Interviewer: The target is uL13, a protein of the large ribosomal subunit. Its sequence is: MSTYTPKAGDVTRTWHVIDATDVVLGRLAVQAANLLRGKHKPTFAPHVDGGDFVVIINAEKVAISGNKREGKFLYHHSGHPGGLKSRSVGEVLDKNPDRLVEKAIVGMLPKNKLGRAISSKLKVYAGPNHPHAAQQPVPFEIKQVAQ

The starting design, a 74-residue minibinder, is: DEEEEDREILYTIYYAIKKELYENYLEKYGKEPSEEELLKIVFKYLKKNYSEEGVLEFEEEVPELKKMVEKILQ

The two are predicted to dock like this:
Amino acid sequence: MSTYTPKAGDVTRTWHVIDATDVVLGRLAVQAANLLRGKHKPTFAPHVDGGDFVVIINAEKVAISGNKREGKFLYHHSGHPGGLKSRSVGEVLDKNPDRLVEKAIVGMLPKNKLGRAISSKLKVYAGPNHPHAAQQPVPFEIKQVAQ
Amino acid sequence: DEEEEDREILYTIYYAIKKELYENYLEKYGKEPSEEELLKIVFKYLKKNYSEEGVLEFEEEVPELKKMVEKILQ
């Protein structure tokens, strides 16, 4: 007699902190979105907000690429409307690194009432500090899976 | 203007994705993808990882992606 079926409202939420330093933006966003949605939990259900809180620090130090072949990228000046360039990326990182990371993550979430509830659990900070010590967030390491 | 900043941010996200996928392709195959191949790879990535509304947002703000999607419409 050890079976217990949790009620739909019995969601236990953990706080995670992720250091964005040198983490490629896309990988950061996928992992953060998974935690927010609760896809790492055995009780995951797509219609239920069963996910965790995610605190991201050092958004200003996020990697835009894996530092590979930067000079090989073909789109500089080649008829691109608006002419987005490496210095324009630097300007976004200088001015709005937290909004950049936040937008990358939130775009992976549904655009409905559930998705808005999920996104409210995301906290993004440009620098190393955050105000959530009382919540005792647990460090989350983004894994470079061997395969 | 906050709306203009959001467009710049969205395009920066797109650029970051495209660059990472380009570098991954180059590492995997030892050659550069064609523009059409790269855009197809980018579009598949967006559809896999972003919400339907998120993909539409990219399509509206990124002319090369919108053009590629129009070709696919058939």

Where does it sit?

Designer: Its first helix lies across a hydrophobic patch that includes target Ile64, Phe73, Val89 and Leu100, bordered by charged residues such as Arg99 and Lys103. The binder's third helix and the loop before it meet the target around Gly107. All structures and binding changes here are computed predictions, not observations.

Interviewer: Call the best design so far the incumbent. How does the p.Lys18Gly variant stack up against it?

Designer: Far behind in predicted binding. Binder Lys18, in the first helix, rests against target Phe73. Glycine holds no lasting contact, the binder shifts, and its Lys19 loses a hydrogen bond to target Ser65. Glycine's flexibility may also weaken the helix.

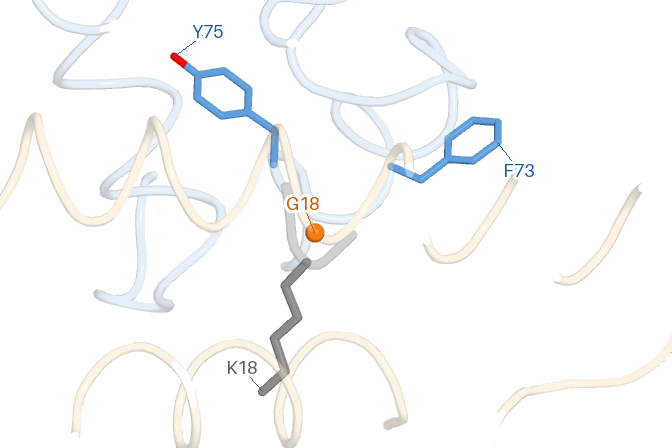
The p.Lys18Gly swap near target Phe73 and Tyr75, with the old side chain gray, the new residue orange and the target blue. These views use one predicted model apiece and draw its polar contacts as dashes; the text goes by what most predictions agree on, which may be fewer bonds.

Interviewer: Any binding benefit from p.Tyr11Ser?

Designer: None, it's a large predicted liability. Binder Tyr11, in the first helix, hydrogen-bonds to target His80 and lies against His80 and Leu84. With serine, the binder can't be placed reliably. Serine keeps a hydroxyl, so the ring's reach and surface are probably what is missed.

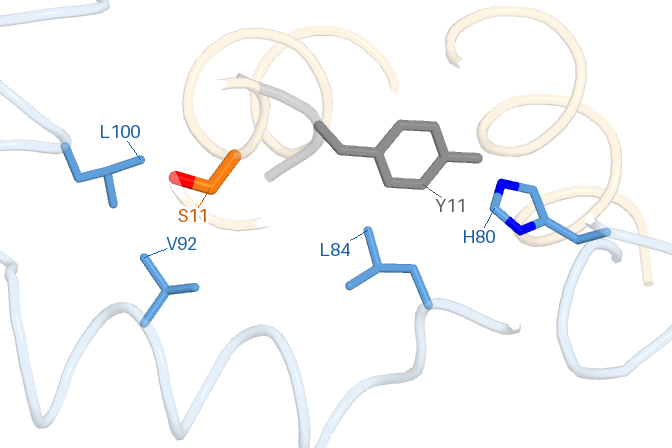
The p.Tyr11Ser variant laid onto the earlier pose, near target His80 and Leu84.

Interviewer: Does p.Tyr15Ile with p.Glu64Tyr give better affinity than the incumbent has?

Designer: No, much poorer predicted affinity. Binder Tyr15 spreads from the first helix over target Ile64, Phe73, Leu84 and Val89, whereas isoleucine only grazes Phe73, Leu74 and Val89. In the fourth helix, the new tyrosine brushes target His80, where glutamate had no stable partner. I suspect the lost ring at 15, but the swaps aren't separated.

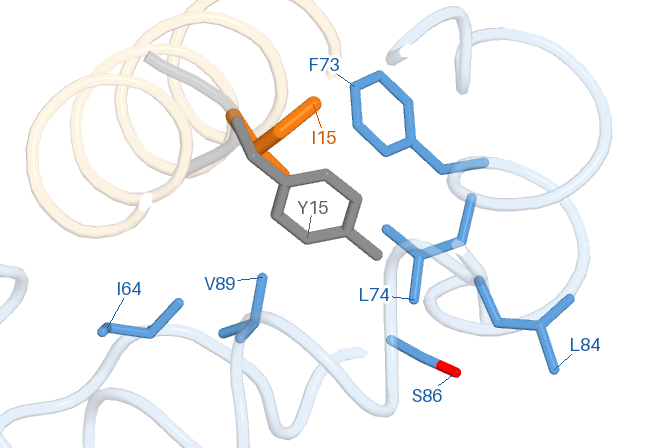
The p.Tyr15Ile swap among target Ile64, Phe73, Leu84 and Val89.

Interviewer: Estimate whether p.Ser51Ala with p.Glu52Pro improves, impairs or maintains binding.

Designer: It likely improves it, and both swaps enter the incumbent. In the binder's loop, Ala51 keeps the backbone-to-backbone hydrogen bond with target Gly107 but gives up serine's bonds to the Gly107 and Leu109 backbone. Neither residue at 52 holds on to the target, though proline may steady the start of the third helix. Elsewhere, binder Lys18 and Tyr22 pick up target His77. Neither swap can take the credit alone.

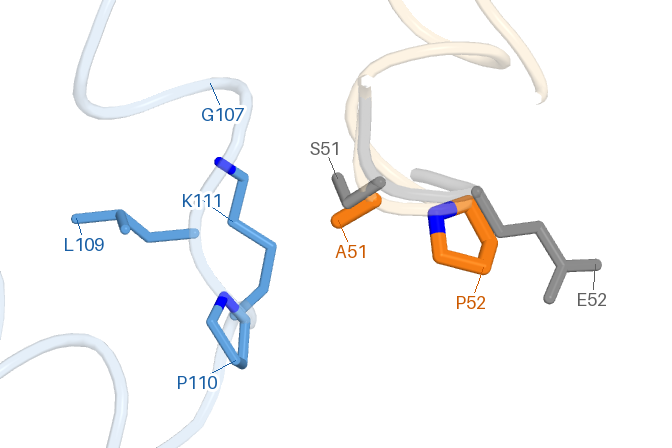
The p.Ser51Ala and p.Glu52Pro swaps beside target Gly107, Leu109, Pro110 and Lys111.

Interviewer: Quick question: does p.Glu20Phe with p.Glu57Thr make it bind better?

Designer: No, it's predicted to bind far worse. In the first helix, Phe20 settles against target Val24 and Arg27, which glutamate only skimmed. In the third, Thr57 loses glutamate's salt bridge to target Lys103. That loss may outweigh the added packing, though either swap could be at fault.

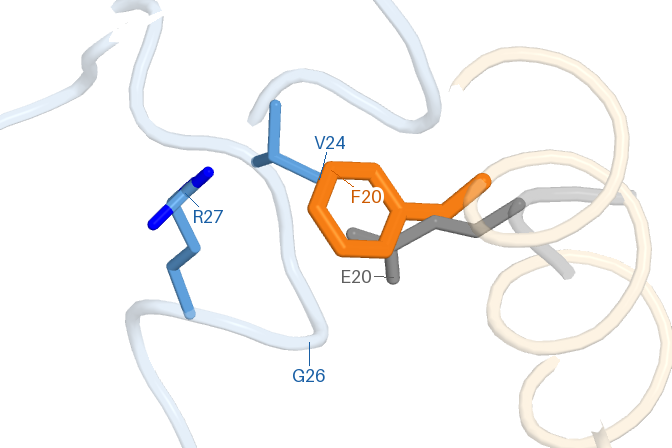
The p.Glu20Phe swap near target Val24, Gly26 and Arg27.

Interviewer: How does p.Glu57Asp compare with the incumbent?

Designer: Far behind on modelled binding. Aspartate keeps the charge but is one carbon shorter, and the bridge to target Lys103 disappears again. The binder moves, and its Glu5 loses salt bridges to target Lys95 and Arg99. Position 57 seems to need reach as well as charge.

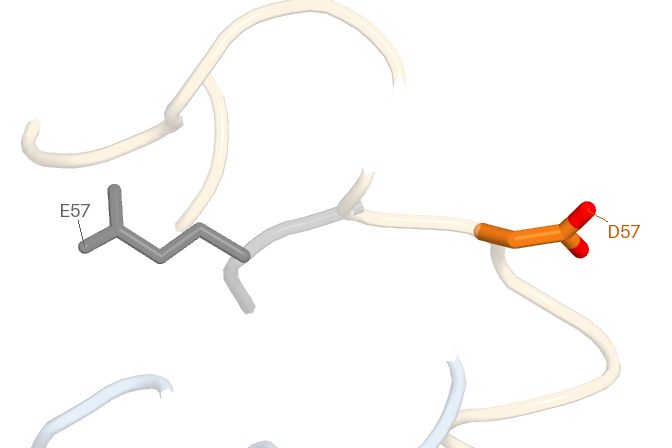
The p.Glu57Asp swap, with the old binder laid onto the new pose and no target residue close enough to draw.

Interviewer: Any benefit from p.Ala16Ile with p.Lys18Met?

Designer: None, the pair is a predicted liability. Binder Ala16 touches target Ile64 from the first helix, and isoleucine extends that to Leu25 and Val89. But Met18 can't make lysine's hydrogen bond to the target's His77 backbone. The pose changes, and binder Tyr15 leaves target Ile64. Extra packing at one position can come with losses next door.

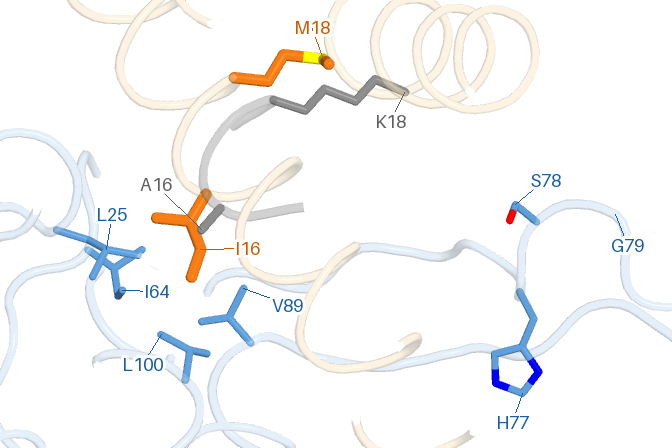
The p.Ala16Ile and p.Lys18Met swaps near target Leu25, Ile64, His77 and Val89.

Interviewer: Does p.Lys18Leu with p.Tyr22Gln give better affinity?

Designer: No, poorer computed affinity. Binder Lys18's bond to target His77 goes, as does the packing of Tyr22, a turn along, against target Phe73 and His77. Neither replacement finds a steady partner, and the binder repositions. Hydrophobic bulk seems a poor substitute for lysine, although both leucine and methionine come paired with another swap.

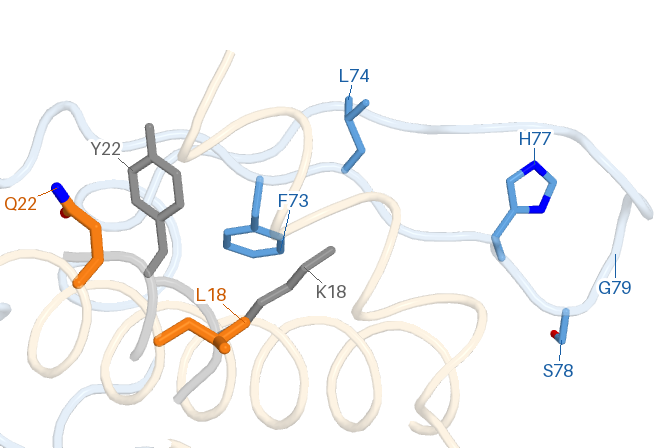
The p.Lys18Leu and p.Tyr22Gln swaps near target Phe73, Leu74 and His77.

Interviewer: What's your estimate for p.Glu5Met with p.Lys19His?

Designer: It likely impairs binding. Early in the first helix, Met5 trades salt bridges with target Lys95 and Arg99 for packing against Val92, Lys95 and Asn96. Binder His19 touches target Ser65 and Phe73 but lacks lysine's hydrogen bond to Ser65. Both swaps exchange polar bonds for packing, apparently a poor trade overall.

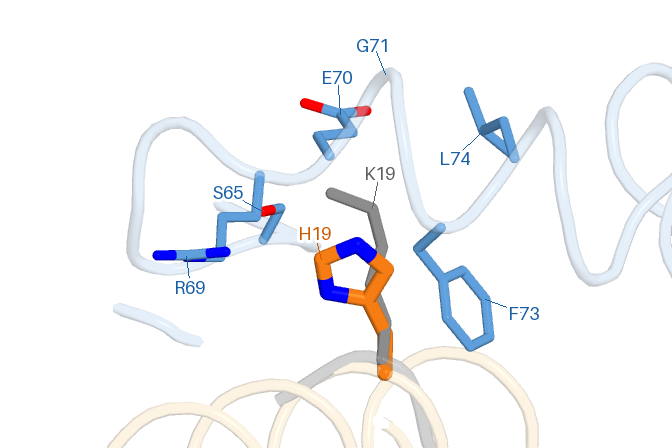
The p.Lys19His swap near target Ser65, Glu70 and Phe73.

Interviewer: Does p.Ile9Trp make it bind better?

Designer: No, predicted binding is far worse. Binder Ile9, in the first helix, nestles against target Arg99, Leu100 and Lys103. Tryptophan yields no trustworthy pose, plausibly because its double ring is too large for that space.

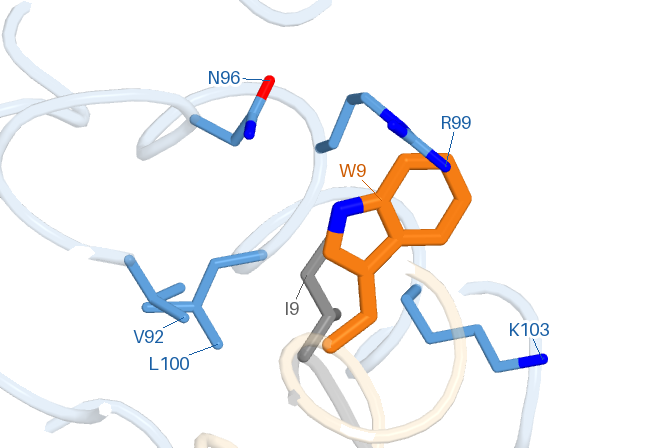
The p.Ile9Trp variant laid onto the earlier pose, near target Arg99, Leu100 and Lys103.

Interviewer: How does p.Ile9Glu with p.Pro63Ser stack up?

Designer: Far behind in predicted binding. The placement is again uncertain, so there are no new contacts to read. Glutamate might look suited to target Arg99 and Lys103, but isoleucine probably uses their hydrocarbon stems, along with Leu100, and burying a charge there would be costly. Binder Pro63, in the fourth helix, has no regular target contact, yet replacing it could affect the fold.

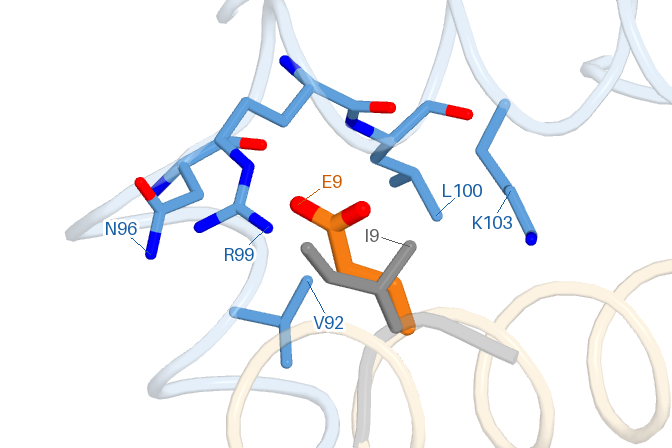
The p.Ile9Glu swap laid onto the earlier pose, near target Arg99, Leu100 and Lys103.

Interviewer: Any binding benefit from p.Asp6Asn with p.Glu53Gln?

Designer: No predicted benefit and no harm, so the incumbent stays. In the first helix, Asn6 hydrogen-bonds to target Arg99 where aspartate formed a salt bridge. In the third, Gln53 leans on target Lys111 just as glutamate did. These charges appear dispensable when shape and polarity remain.

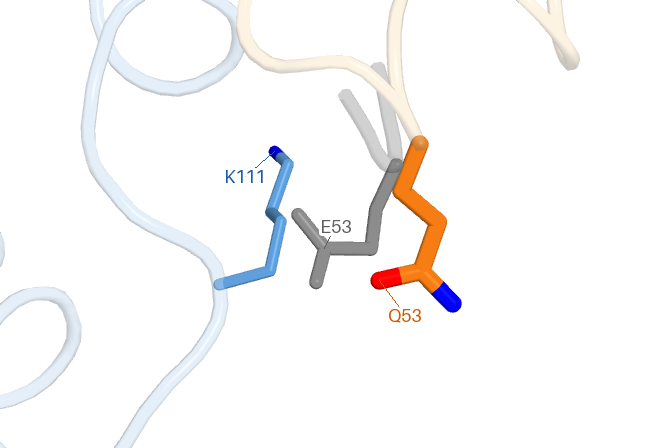
The p.Glu53Gln swap beside target Lys111.

Interviewer: Does p.Glu64His give better affinity?

Designer: No, poorer predicted affinity. In the incumbent, binder Glu64 touches target Gly79, and histidine loses that contact. Binder Glu5 also drops its bridge to target Lys95, while binder Glu57 gains one to target Lys111. These mixed changes don't clearly explain the result.

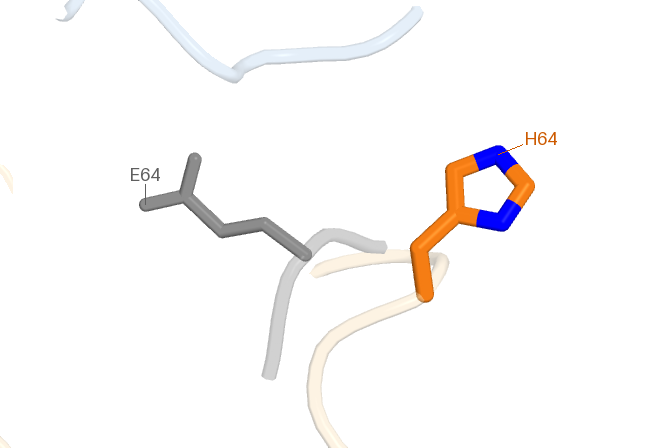
The p.Glu64His swap, with the old binder laid onto the new pose and no target residue near enough to show.

Interviewer: Would p.Tyr50Arg improve, impair or maintain binding?

Designer: It's expected to impair it severely. From the loop, binder Tyr50 hydrogen-bonds to the backbone of target Ala104 and covers Gly107 and Met108. Arginine retains only the Met108 contact. A flat ring tipped with a hydroxyl seems to fit here better than a flexible, charged chain.

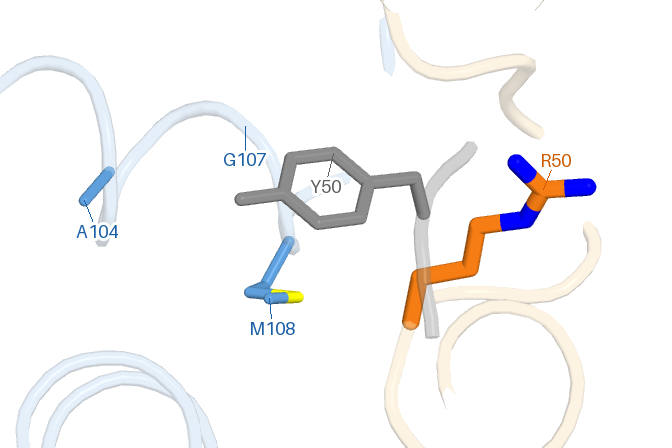
The p.Tyr50Arg swap near target Ala104, Gly107 and Met108.

Interviewer: Quickly, does p.Thr12Tyr make it bind better?

Designer: No, it's modelled to bind worse. Binder Thr12, in the first helix, sits on target Val89, Val92 and Leu100. Tyrosine keeps those and reaches target Ile64, but binder Tyr15 and Ala16 lose their hold on that residue. The ring probably crowds its neighbours out.

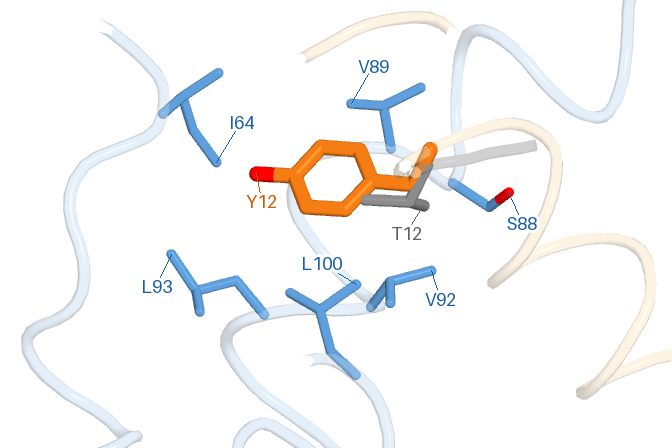
The p.Thr12Tyr swap among target Ile64, Val89, Val92 and Leu100.

Interviewer: How does p.Gly54Ser stack up against the incumbent?

Designer: Ahead on predicted binding, so it's carried forward. Binder Gly54, in the third helix, hardly reaches target Gly107. Serine fits against it and hydrogen-bonds to its backbone. A glycine on the target leaves backbone accessible, which likely suits a small polar partner.

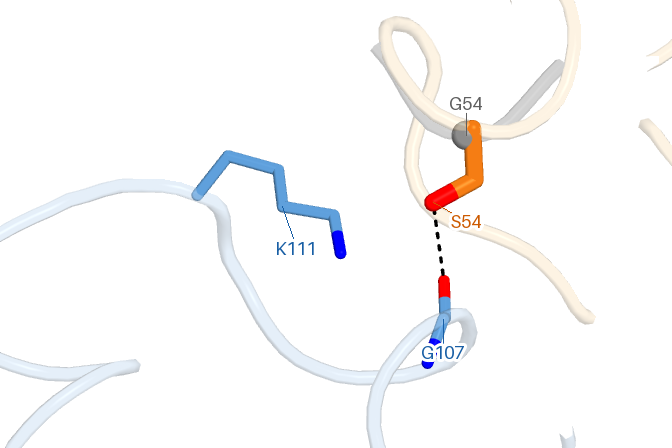
The p.Gly54Ser swap near target Gly107 and Lys111.

Interviewer: Any benefit from p.Thr12Val with p.Tyr22Phe?

Designer: Neither benefit nor harm is predicted, and the incumbent stays. Binder Val12 keeps threonine's contacts with target Val89, Val92 and Leu100, while binder Phe22 keeps tyrosine's with target Phe73 and His77. Each swap removes a hydroxyl, suggesting that shape is what counts at both positions.

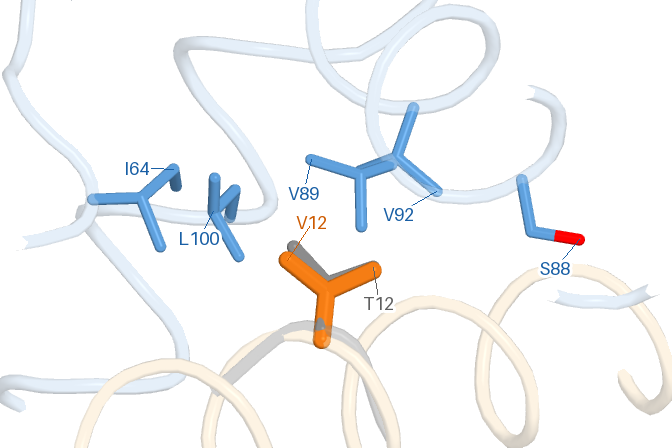
The p.Thr12Val swap among target Val89, Val92 and Leu100.

Interviewer: Which design comes out best overall?

Designer: The one carrying p.Ser51Ala, p.Glu52Pro and p.Gly54Ser, which is predicted to bind better than the start and has a confidently modelled interface. Its sequence is: DEEEEDREILYTIYYAIKKELYENYLEKYGKEPSEEELLKIVFKYLKKNYAPESVLEFEEEVPELKKMVEKILQ

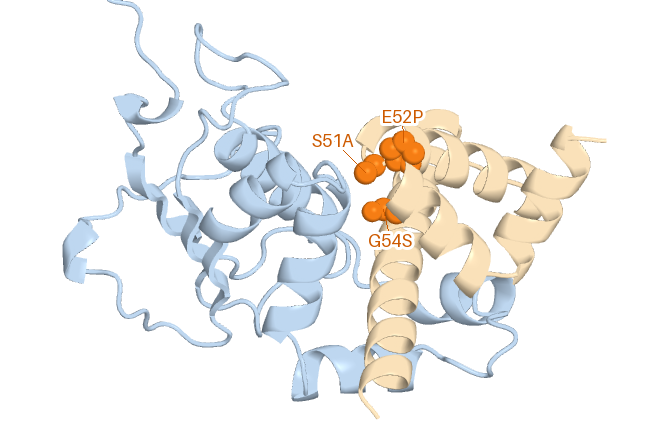
The whole final complex, with the target pale blue, the binder pale orange and side chains that differ from the start as orange spheres.

Interviewer: So what does this target want from a binder?

Designer: Along the first helix, the predictions favor side chains sized to the hydrophobic patch: isoleucine at 9, a small branched residue at 12 and tyrosine at 11, with lysine at 18 beside target Phe73 and His77. Paired swaps suggest, less firmly, keeping aromatic rings at binder positions 15 and 22, along with Glu5 and Lys19.

Around target Gly107, they favor binder residues that bond to backbone, with tyrosine at 50 and serine at 54 flanking the Ala51 and Pro52 pair. Binder position 57 does best with glutamate, long enough to reach target Lys103, whereas 6 and 53 tolerate neutral amides.

They argue against large rings at 9 or 12, glycine at 18, a shorter acid at 57, histidine at 64, giving up the tyrosines at 11 or 50, and probably a charge at 9. Added packing tends not to pay when it costs existing polar bonds or a neighbour's contacts.